A tryptophan, with prolines and a methionine nearby, marks the surface under study on TonB, an energy transducer from Sphingomonadaceae. The binder is an antibody Fv. All structures here are modelled, and the effect of each swap is read from how a prediction rates the interface, with nothing measured.

Target sequence: PPGIVQGGDIGAQMVAGKPPRYPIESRRKREQGTVVLALTLGLDGAVESLSIARSSGFARLDDAARDAVRGWRWRPMVRDGQPVRVRGVVEIPFVLRSDAA

Starting Fv: VH: EVQLVESGGGLVQPGGSLRLSCAASGFLLAFFPMHWVRQAPGKGLEWVASILPFQSLTYYADSVKGRFTISADTSKNTAYLQMNSLRAEDTAVYYCARGSSIASRGGLGYWGQGTLVTVSS VL: DIQMTQSPSSLSASVGDRVTITCRASQSINNYLAWYQQKPGKAPKLLIYSASSLQSGVPSRFSGSRSGTDFTLTISSLQPEDFATYYCQQRRLLRSTFGQGTKVEIK

Predicted complex (target, then binder):
């Protein structure tokens, strides 16, 4: 749609927020996976919409990622002198020590 | 803009200790896996240590395990490498690096310019 | 640990040549392979991630490919600024490993 810039993977560009918390029950049950979130940033860089684009396979991990990213903030994007809305994705990996040899 | 600046290198005797710092700007260090990679003079790249922020996990190469400790101080936006019981084979330029994304599997898109550590009698 | 065997260790080439460098992983790493360029006295620069994805700002003459555990970096037409040492890195495991490097020199 007009007025929305495609930002791709924008997780690395966030400027404020709290990291996701690895749920205690997920650690105990050794649940792992990556959550991919689709989101739209408003003109002020706050999250306007947020949804799960790809589940980790575990609702607790999906919820933890969504809860954290909902509060993240980005610097407003400016195109041609005007602030624009941004559509993007954020990947949140939940990894345990399984690859630490 | 993302910048990484290493410091703390120098000349040290075998058995000695040094602490390297990696000051980060342009991003919140607490959100990214951070890595130390070293390169001995005239040699290739060797991964040394990594710290994962979301998982509070650290990983070390076998050659440094038990002697080196990677850490981060999020209030100072700085990562550290504490190097103890240094040996001649630890002589190298030490780089800190950050992945291109907060996911741990991407490439290392950002590097500092390195700090030289020389271990000799 | 996963060993990365990189070949050749060095090569000489002329501007305009097509250059290929290979890395072989000692076990499956899927597509979790990165390629770096390093010039003397400088930090490495990421060229390719995920075996074939071009990093932003890297010229399109660089490409990467995978066949099983064999990975190839190709420079389609070598330019003067491409004389450097190239490294692969597996990132399947967080205990990552680099290949030993390939020095590309002007003929």
């Amino acid at each position: 749609p007009p007025g929305i810039v495609q930002g791709g993977d924008i997780g690395a560009q966030m400027v404020a927020g709290k990291p996701p918390r690895y749920p205690i029950e997920s650690r105990r049950k050794r649940e792992q996976g990556t959550v991919v979130l689709a989101l739209t940033l408003g003109l002020d860089g706050a999250v306007e919409s947020l949804s799960i684009a790809r589940s980790s396979g575990f609702a607790r991990l999906d919820d933890a990622a969504r809860d954290a990213v909902r509060g993240w903030r980005w610097r407003p994007m400016v195109r041609d002198g005007q602030p624009v809305r941004v559509r993007g994705v954020v990947e949140i990996p939940f990894v345990l020590r399984s690859d630490a040899a | 803009e993302v910048q990484l600046v290493e410091s703390g290198g120098g000349l040290v005797q075998p058995g000695g200790s040094l602490r390297l710092s990696c000051a980060a700007s342009g991003f919140l260090l607490a959100f990214f896996p951070m890595h130390w990679v070293r390169q001995a003079p005239g040699k290739g790249l060797e991964w040394v240590a990594s710290i994962l922020p979301f998982q509070s996990l650290t990983y070390y190469a076998d050659s440094v395990k038990g002697r080196f400790t990677i850490s981060a101080d999020t209030s100072k936006n700085t990562a550290y490498l504490q190097m103890n019981s240094l040996r001649a084979e630890d002589t190298a330029v030490y780089y800190c690096a950050r992945g291109s994304s907060i996911a741990s599997r991407g490439g290392l898109g950002y590097w500092g310019q390195g700090t030289l550590v020389t271990v000799s009698s | 640990d996963i060993q990365m065997t990189q070949s050749p260790s060095s090569l000489s080439a002329s501007v305009g040549d097509r250059v290929t460098i290979t890395c072989r992983a000692s076990q499956s790493i899927n597509n979790y392979l990165a390629w770096y360029q390093q010039k003397p006295g400088k930090a490495p620069k990421l060229l390719i991630y995920s075996a074939s994805s071009l990093q932003s700002g890297v010229p399109s003459r660089f490409s990467g490919s995978r066949s099983g555990t064999d990975f190839t970096l190709t420079i389609s037409s070598l330019q003067p600024e491409d004389f450097a040492t190239y490294y692969c890195q597996q990132r399947r495991l967080l205990r990552s490993t680099f290949g030993q490097g390939t020095k590309v020199e002007i003929k």

Binder residues carry H: or L: for the heavy or light chain and are numbered sequentially along each chain, without an antibody numbering scheme. Unprefixed residues belong to the target, where the tryptophan is W72. Each mutant is built on and compared with the reference, the best design so far, which at first is the starting Fv.

## Mutant 1: H:I102F

With H:I102F, in CDR-H3, predicted affinity increases. The isoleucine rests against W72 alone. Phenylalanine keeps that contact and also reaches G11 and A12 in a helix, and I92 and P93 in a strand. This surface is largely nonpolar, and a broad aromatic ring probably covers it better than a shorter, branched side chain can. The mutant becomes the reference.

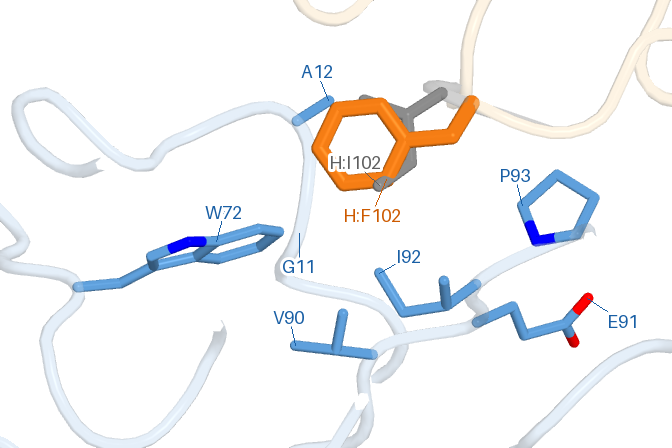
H:I102F beside G11, A12, W72, I92 and P93, with the old side chain in gray, the new one in orange and target residues in blue. The close-ups each come from a single predicted structure, whose polar contacts are dashed; the discussion ignores those that don't recur across predictions.

## Mutant 2: H:A103S

H:A103S, at the next CDR-H3 position, leaves predicted affinity essentially unchanged. Alanine only grazes P93, and serine does the same. The added hydroxyl finds no partner on the target, so the reference keeps its alanine.

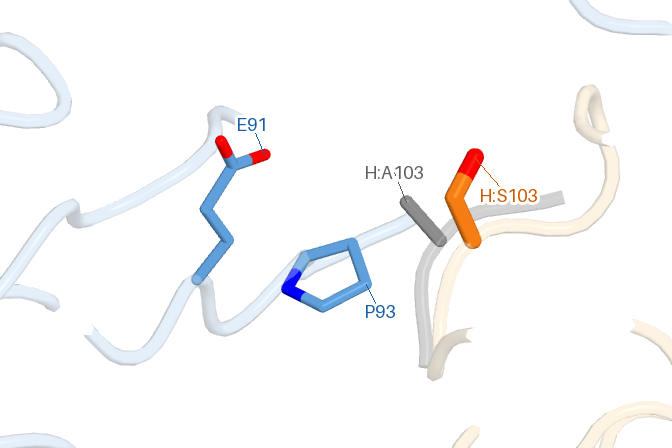
H:A103S with E91 and P93.

## Mutant 3: H:F31Y

The CDR-H1 swap H:F31Y makes the Fv far less likely to bind, by the model. Phenylalanine lies against M14, G17, K18, P19 and W72. With tyrosine, the model cannot place the Fv reliably, so there are no new contacts to compare. The extra hydroxyl may be hard to accommodate among the present neighbours, but that is a guess. The swap is set aside.

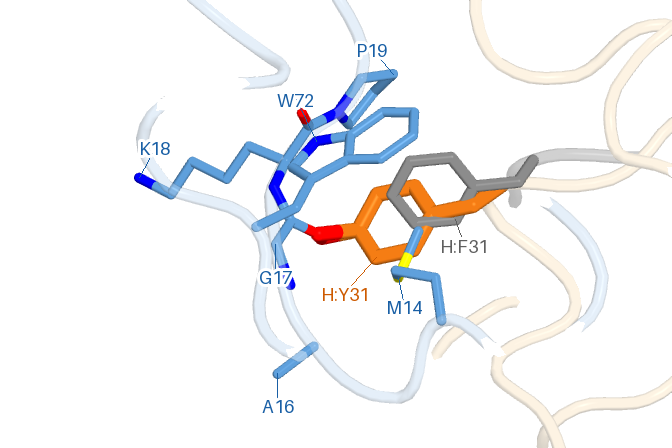
H:F31Y among M14, G17, K18, P19 and W72.

## Mutant 4: H:F31Y, H:F32G, H:S100N

When H:F31Y and H:F32G in CDR-H1 are combined with H:S100N in CDR-H3, predicted affinity increases. The tyrosine now sits on M14 and P19, a smaller footprint than the phenylalanine had. H:G32 gives up the contact that H:F32 made with A12. H:N100 brushes D9 and A12, where serine only brushed A12.

The gains appear at unchanged residues. H:L28 forms a backbone-to-backbone hydrogen bond with M14 and leans on V15, and H:S101 hydrogen-bonds to D9. Removing the ring at H:32 may let the loops settle differently and make room for the tyrosine, though no swap can be credited separately. Since H:F31Y alone has the opposite outcome, its effect evidently depends on its neighbours. All three swaps enter the reference.

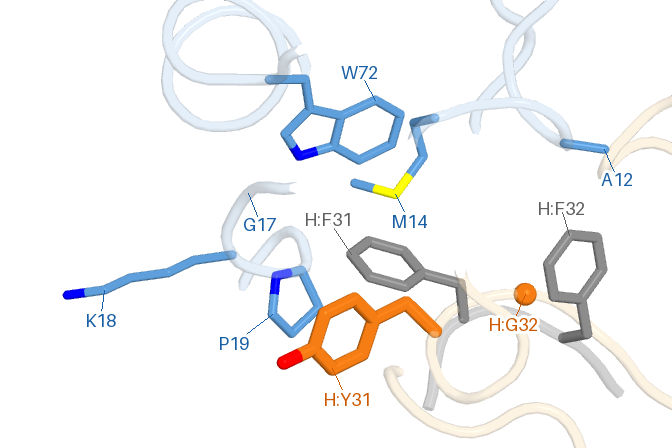
H:F31Y and H:F32G with A12, M14, P19 and W72.

## Mutant 5: H:S101W

Predicted affinity falls sharply with H:S101W in CDR-H3. The serine sits against D9 and hydrogen-bonds to it, a natural pairing of a small hydroxyl with a carboxylate. The tryptophan mutant has no dependable bound arrangement. A bulky indole probably cannot fit where the serine does or reproduce its bond. H:S101 stays.

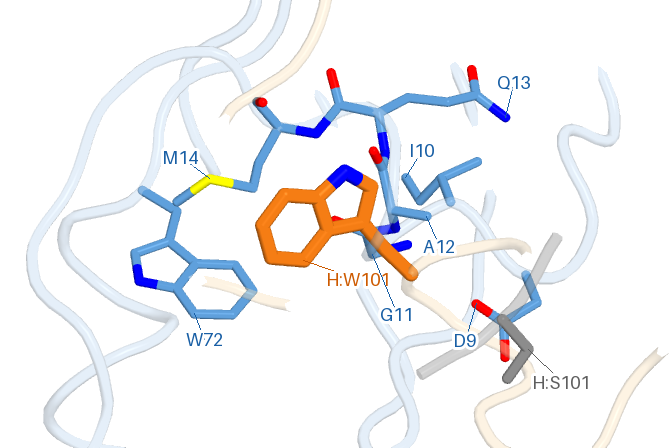
H:S101W laid onto the reference pose, near D9, G11, A12, M14 and W72.

## Mutant 6: H:L57N

H:L57N, in CDR-H2, makes the Fv more likely to bind, by the model. Leucine lies along V95, L96 and R97, in the target's C-terminal tail. Asparagine instead hydrogen-bonds to the backbone of V95 and R97 and touches S98. Its amide can both donate and accept, which plausibly suits an exposed stretch of main chain better than a hydrocarbon does.

The neighbours join in: the H:T58 backbone bonds to S98, H:Y59 bonds to the R97 backbone, and H:Q55 meets Y22. In exchange, H:Q55 loses its bond to the P93 backbone, while L:R92 loses a backbone bond with A101 and L:L94 loses its contact there. The tail appears to settle more closely along CDR-H2. This mutant is the new reference.

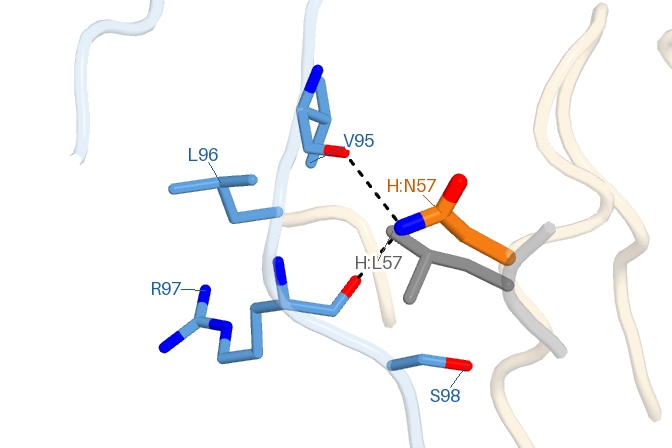
H:L57N alongside V95, L96, R97 and S98.

## Mutant 7: H:S101W, H:A103S, L:N31S

Together, H:S101W, H:A103S and the CDR-L1 swap L:N31S bring a large decrease in predicted affinity. In the reference, H:S101 bonds to D9, H:A103 rests on E91, and L:N31 has no lasting contact with the target. The mutant yields no trustworthy complex. Tryptophan is the likeliest cause, given its effect alone in mutant 5, and the other swaps do not rescue it. None is kept.

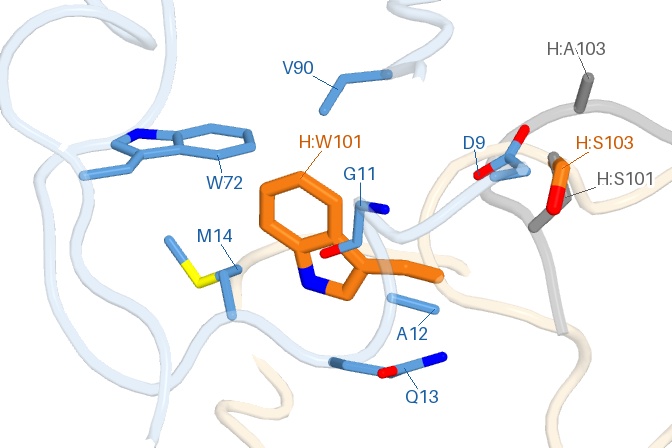
H:S101W and H:A103S laid onto the reference pose, with D9, A12, M14, W72 and V90.

## Mutant 8: H:G109Q

With H:G109Q, near the end of CDR-H3, the Fv is much less likely to bind, by the model. Neither glycine nor glutamine holds any contact with the target, so direct contacts do not explain the result. Elsewhere, H:N100 gains a backbone bond with A12, while H:L28 loses its backbone bond with M14 and its contact with A16. Glycine may permit a loop shape that glutamine disturbs, shifting the Fv on the target. The reference retains it.

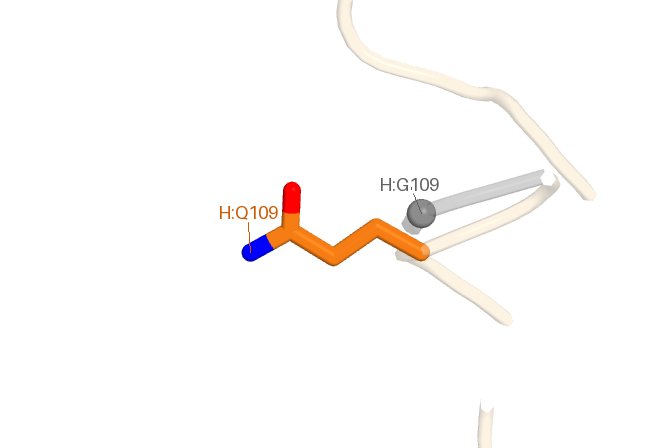
H:G109Q, with no target residue close enough to be drawn.

## Mutant 9: H:L28T

Predicted affinity decreases with H:L28T in CDR-H1. Leucine covers M14, V15 and A16, and its backbone bonds to that of M14. Threonine still touches M14 and V15 but loses both A16 and the hydrogen bond. The longer, nonpolar leucine probably fits this hydrophobic stretch better and helps hold the backbones together. H:L28 remains.

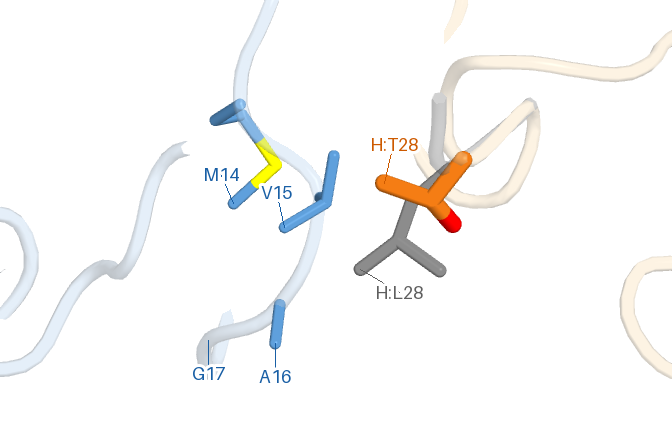
H:L28T against M14, V15, A16 and G17.

## Mutant 10: H:S101W

H:S101W, tried alone on the current reference, lowers predicted affinity steeply. The serine's bond to D9 is given up, and the model again settles on no clear way to join the proteins. The changed CDR-H2 evidently does not make the indole acceptable, and the swap is discarded.

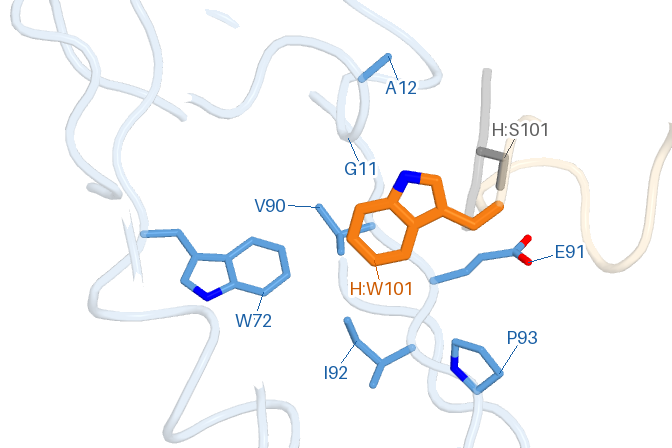
H:S101W with G11, A12, W72, V90, I92 and P93.

## Mutant 11: H:S56G, H:S101W, H:A103S

Combining H:S56G in CDR-H2 with H:S101W and H:A103S leaves the Fv far less likely to bind, by the model. H:S56 has no persistent target contact to lose, whereas H:S101 engages D9 and H:A103 touches E91. No reliable complex emerges for the mutant. Tryptophan alone is enough to produce this outcome, so little can be learned about H:S56G. The reference stands.

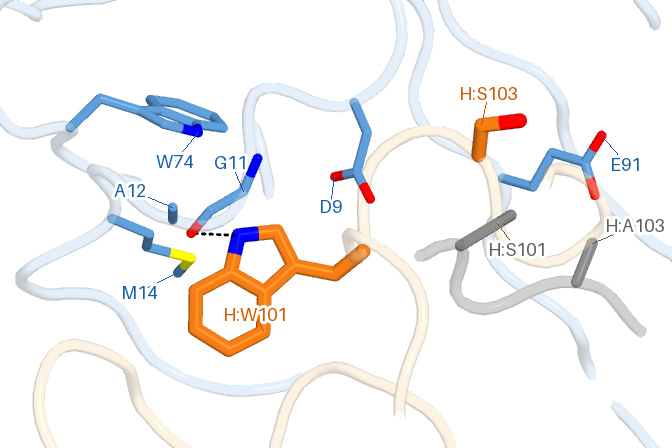
H:S101W and H:A103S with D9, A12, M14, W74 and E91.

## Mutant 12: H:F54S

H:F54S, in CDR-H2, decreases predicted affinity. The phenylalanine spans P19, P20, W72 and I92, and serine reaches only P19. H:Y31 picks up W72 and H:Q55 bonds to the backbone of P93 and V95, while H:Y59 lets go of D99. The new contacts apparently do not make up for uncovering a nonpolar patch, where proline and indole rings suit an aromatic partner. H:F54 is kept.

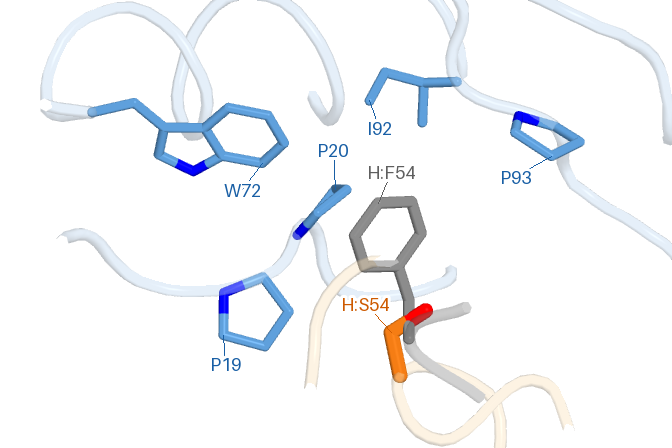
H:F54S facing P19, P20, W72, I92 and P93.

## Mutant 13: H:A103S

On the current reference, H:A103S makes no appreciable difference to predicted affinity. Alanine rests on E91, and serine keeps that contact while adding a hydrogen bond to it. A new bond need not be a net gain, perhaps because the hydroxyl and carboxylate must each shed water to form it. Alanine stays.

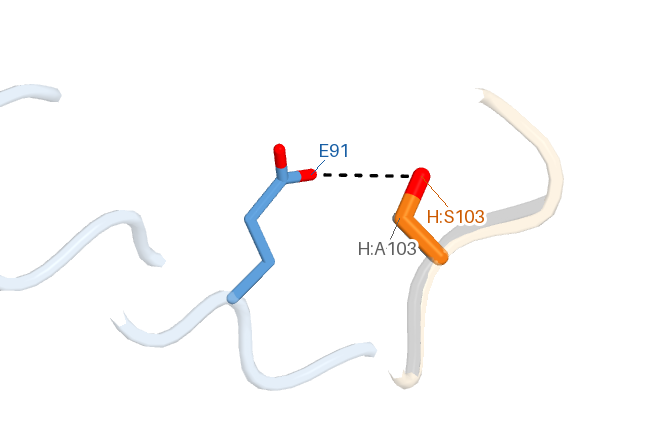
H:A103S next to E91.

## Mutant 14: H:Y59R

A large drop in predicted affinity follows H:Y59R in CDR-H2. Tyrosine lies along R97, S98 and D99 and bonds to the R97 backbone. Arginine only skims the stretch from V95 to S98 and makes no salt bridge with D99. Its flexibility, and its positive charge near R97, may make it a poor substitute for the ring.

The changes spread further. H:F54 loses W72 and I92, and H:L28 loses its bond to M14. H:Q55 gains bonds to the backbone of P93 and V95, and H:N57 gains contact with R97, but these seem not to compensate. The swap is dropped.

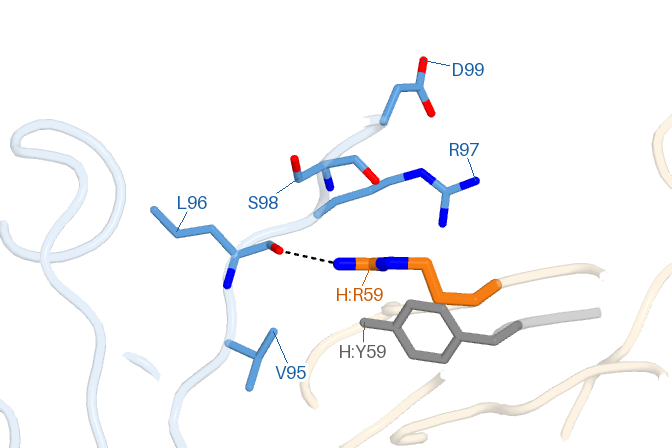
H:Y59R along V95, L96, R97, S98 and D99.

## Mutant 15: H:S101H

By the model, H:S101H makes binding much less likely. Histidine still touches D9 but does not form the serine's hydrogen bond, and the backbone bond between H:L28 and M14 also disappears. As with tryptophan, a ring seems too large or wrongly shaped for this position. The reference is unchanged.

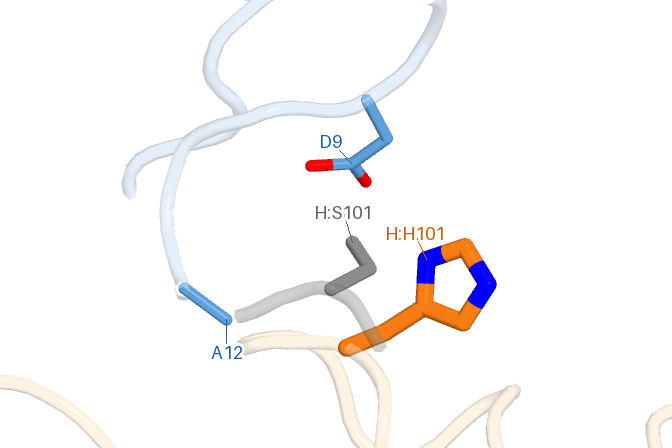
H:S101H near D9 and A12.

## The resulting design

The best design overall is mutant 6, which carries H:F31Y, H:F32G, H:L57N, H:S100N and H:I102F. Its predicted affinity is far higher than that of the starting Fv, and its interface is modelled with confidence.

Final Fv: VH: EVQLVESGGGLVQPGGSLRLSCAASGFLLAYGPMHWVRQAPGKGLEWVASILPFQSNTYYADSVKGRFTISADTSKNTAYLQMNSLRAEDTAVYYCARGNSFASRGGLGYWGQGTLVTVSS VL: DIQMTQSPSSLSASVGDRVTITCRASQSINNYLAWYQQKPGKAPKLLIYSASSLQSGVPSRFSGSRSGTDFTLTISSLQPEDFATYYCQQRRLLRSTFGQGTKVEIK

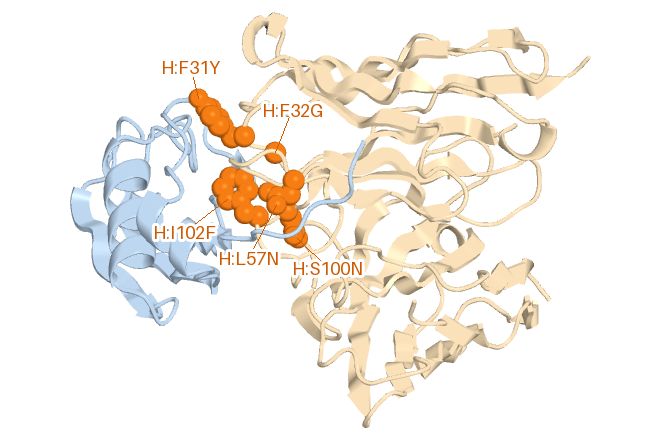
The whole final complex, with the target in pale blue, the binder in pale orange and the side chains that differ from the start as orange spheres.

## What TonB wants from a binder

The predictions favor aromatic rings around W72. H:F102 covers it along with G11, A12, V90 and P93, and H:F54 covers it with P19, P20 and I92. Beside them, H:Y31 lies on M14 and G17 through P19 and bonds to the G17 backbone, though tyrosine is favored only in the company of H:G32 and H:N100. The stretch from M14 to A16 suits leucine at H:28, with its backbone paired to M14.

Around this core, the model prefers well-placed polar groups: a small serine at H:101 for D9, and H:N57 and H:Y59 for the tail's backbone. D99 also forms salt bridges with H:K65 and L:R95, as E91 does with H:R105, although no mutant tests these. H:103 accepts alanine or serine about equally.

The predictions argue against bulky rings at H:101, smaller polar residues at H:28 or H:54, arginine at H:59, and H:F31Y on its own. They also favor keeping glycine at H:109, even though it has no steady contact with the target.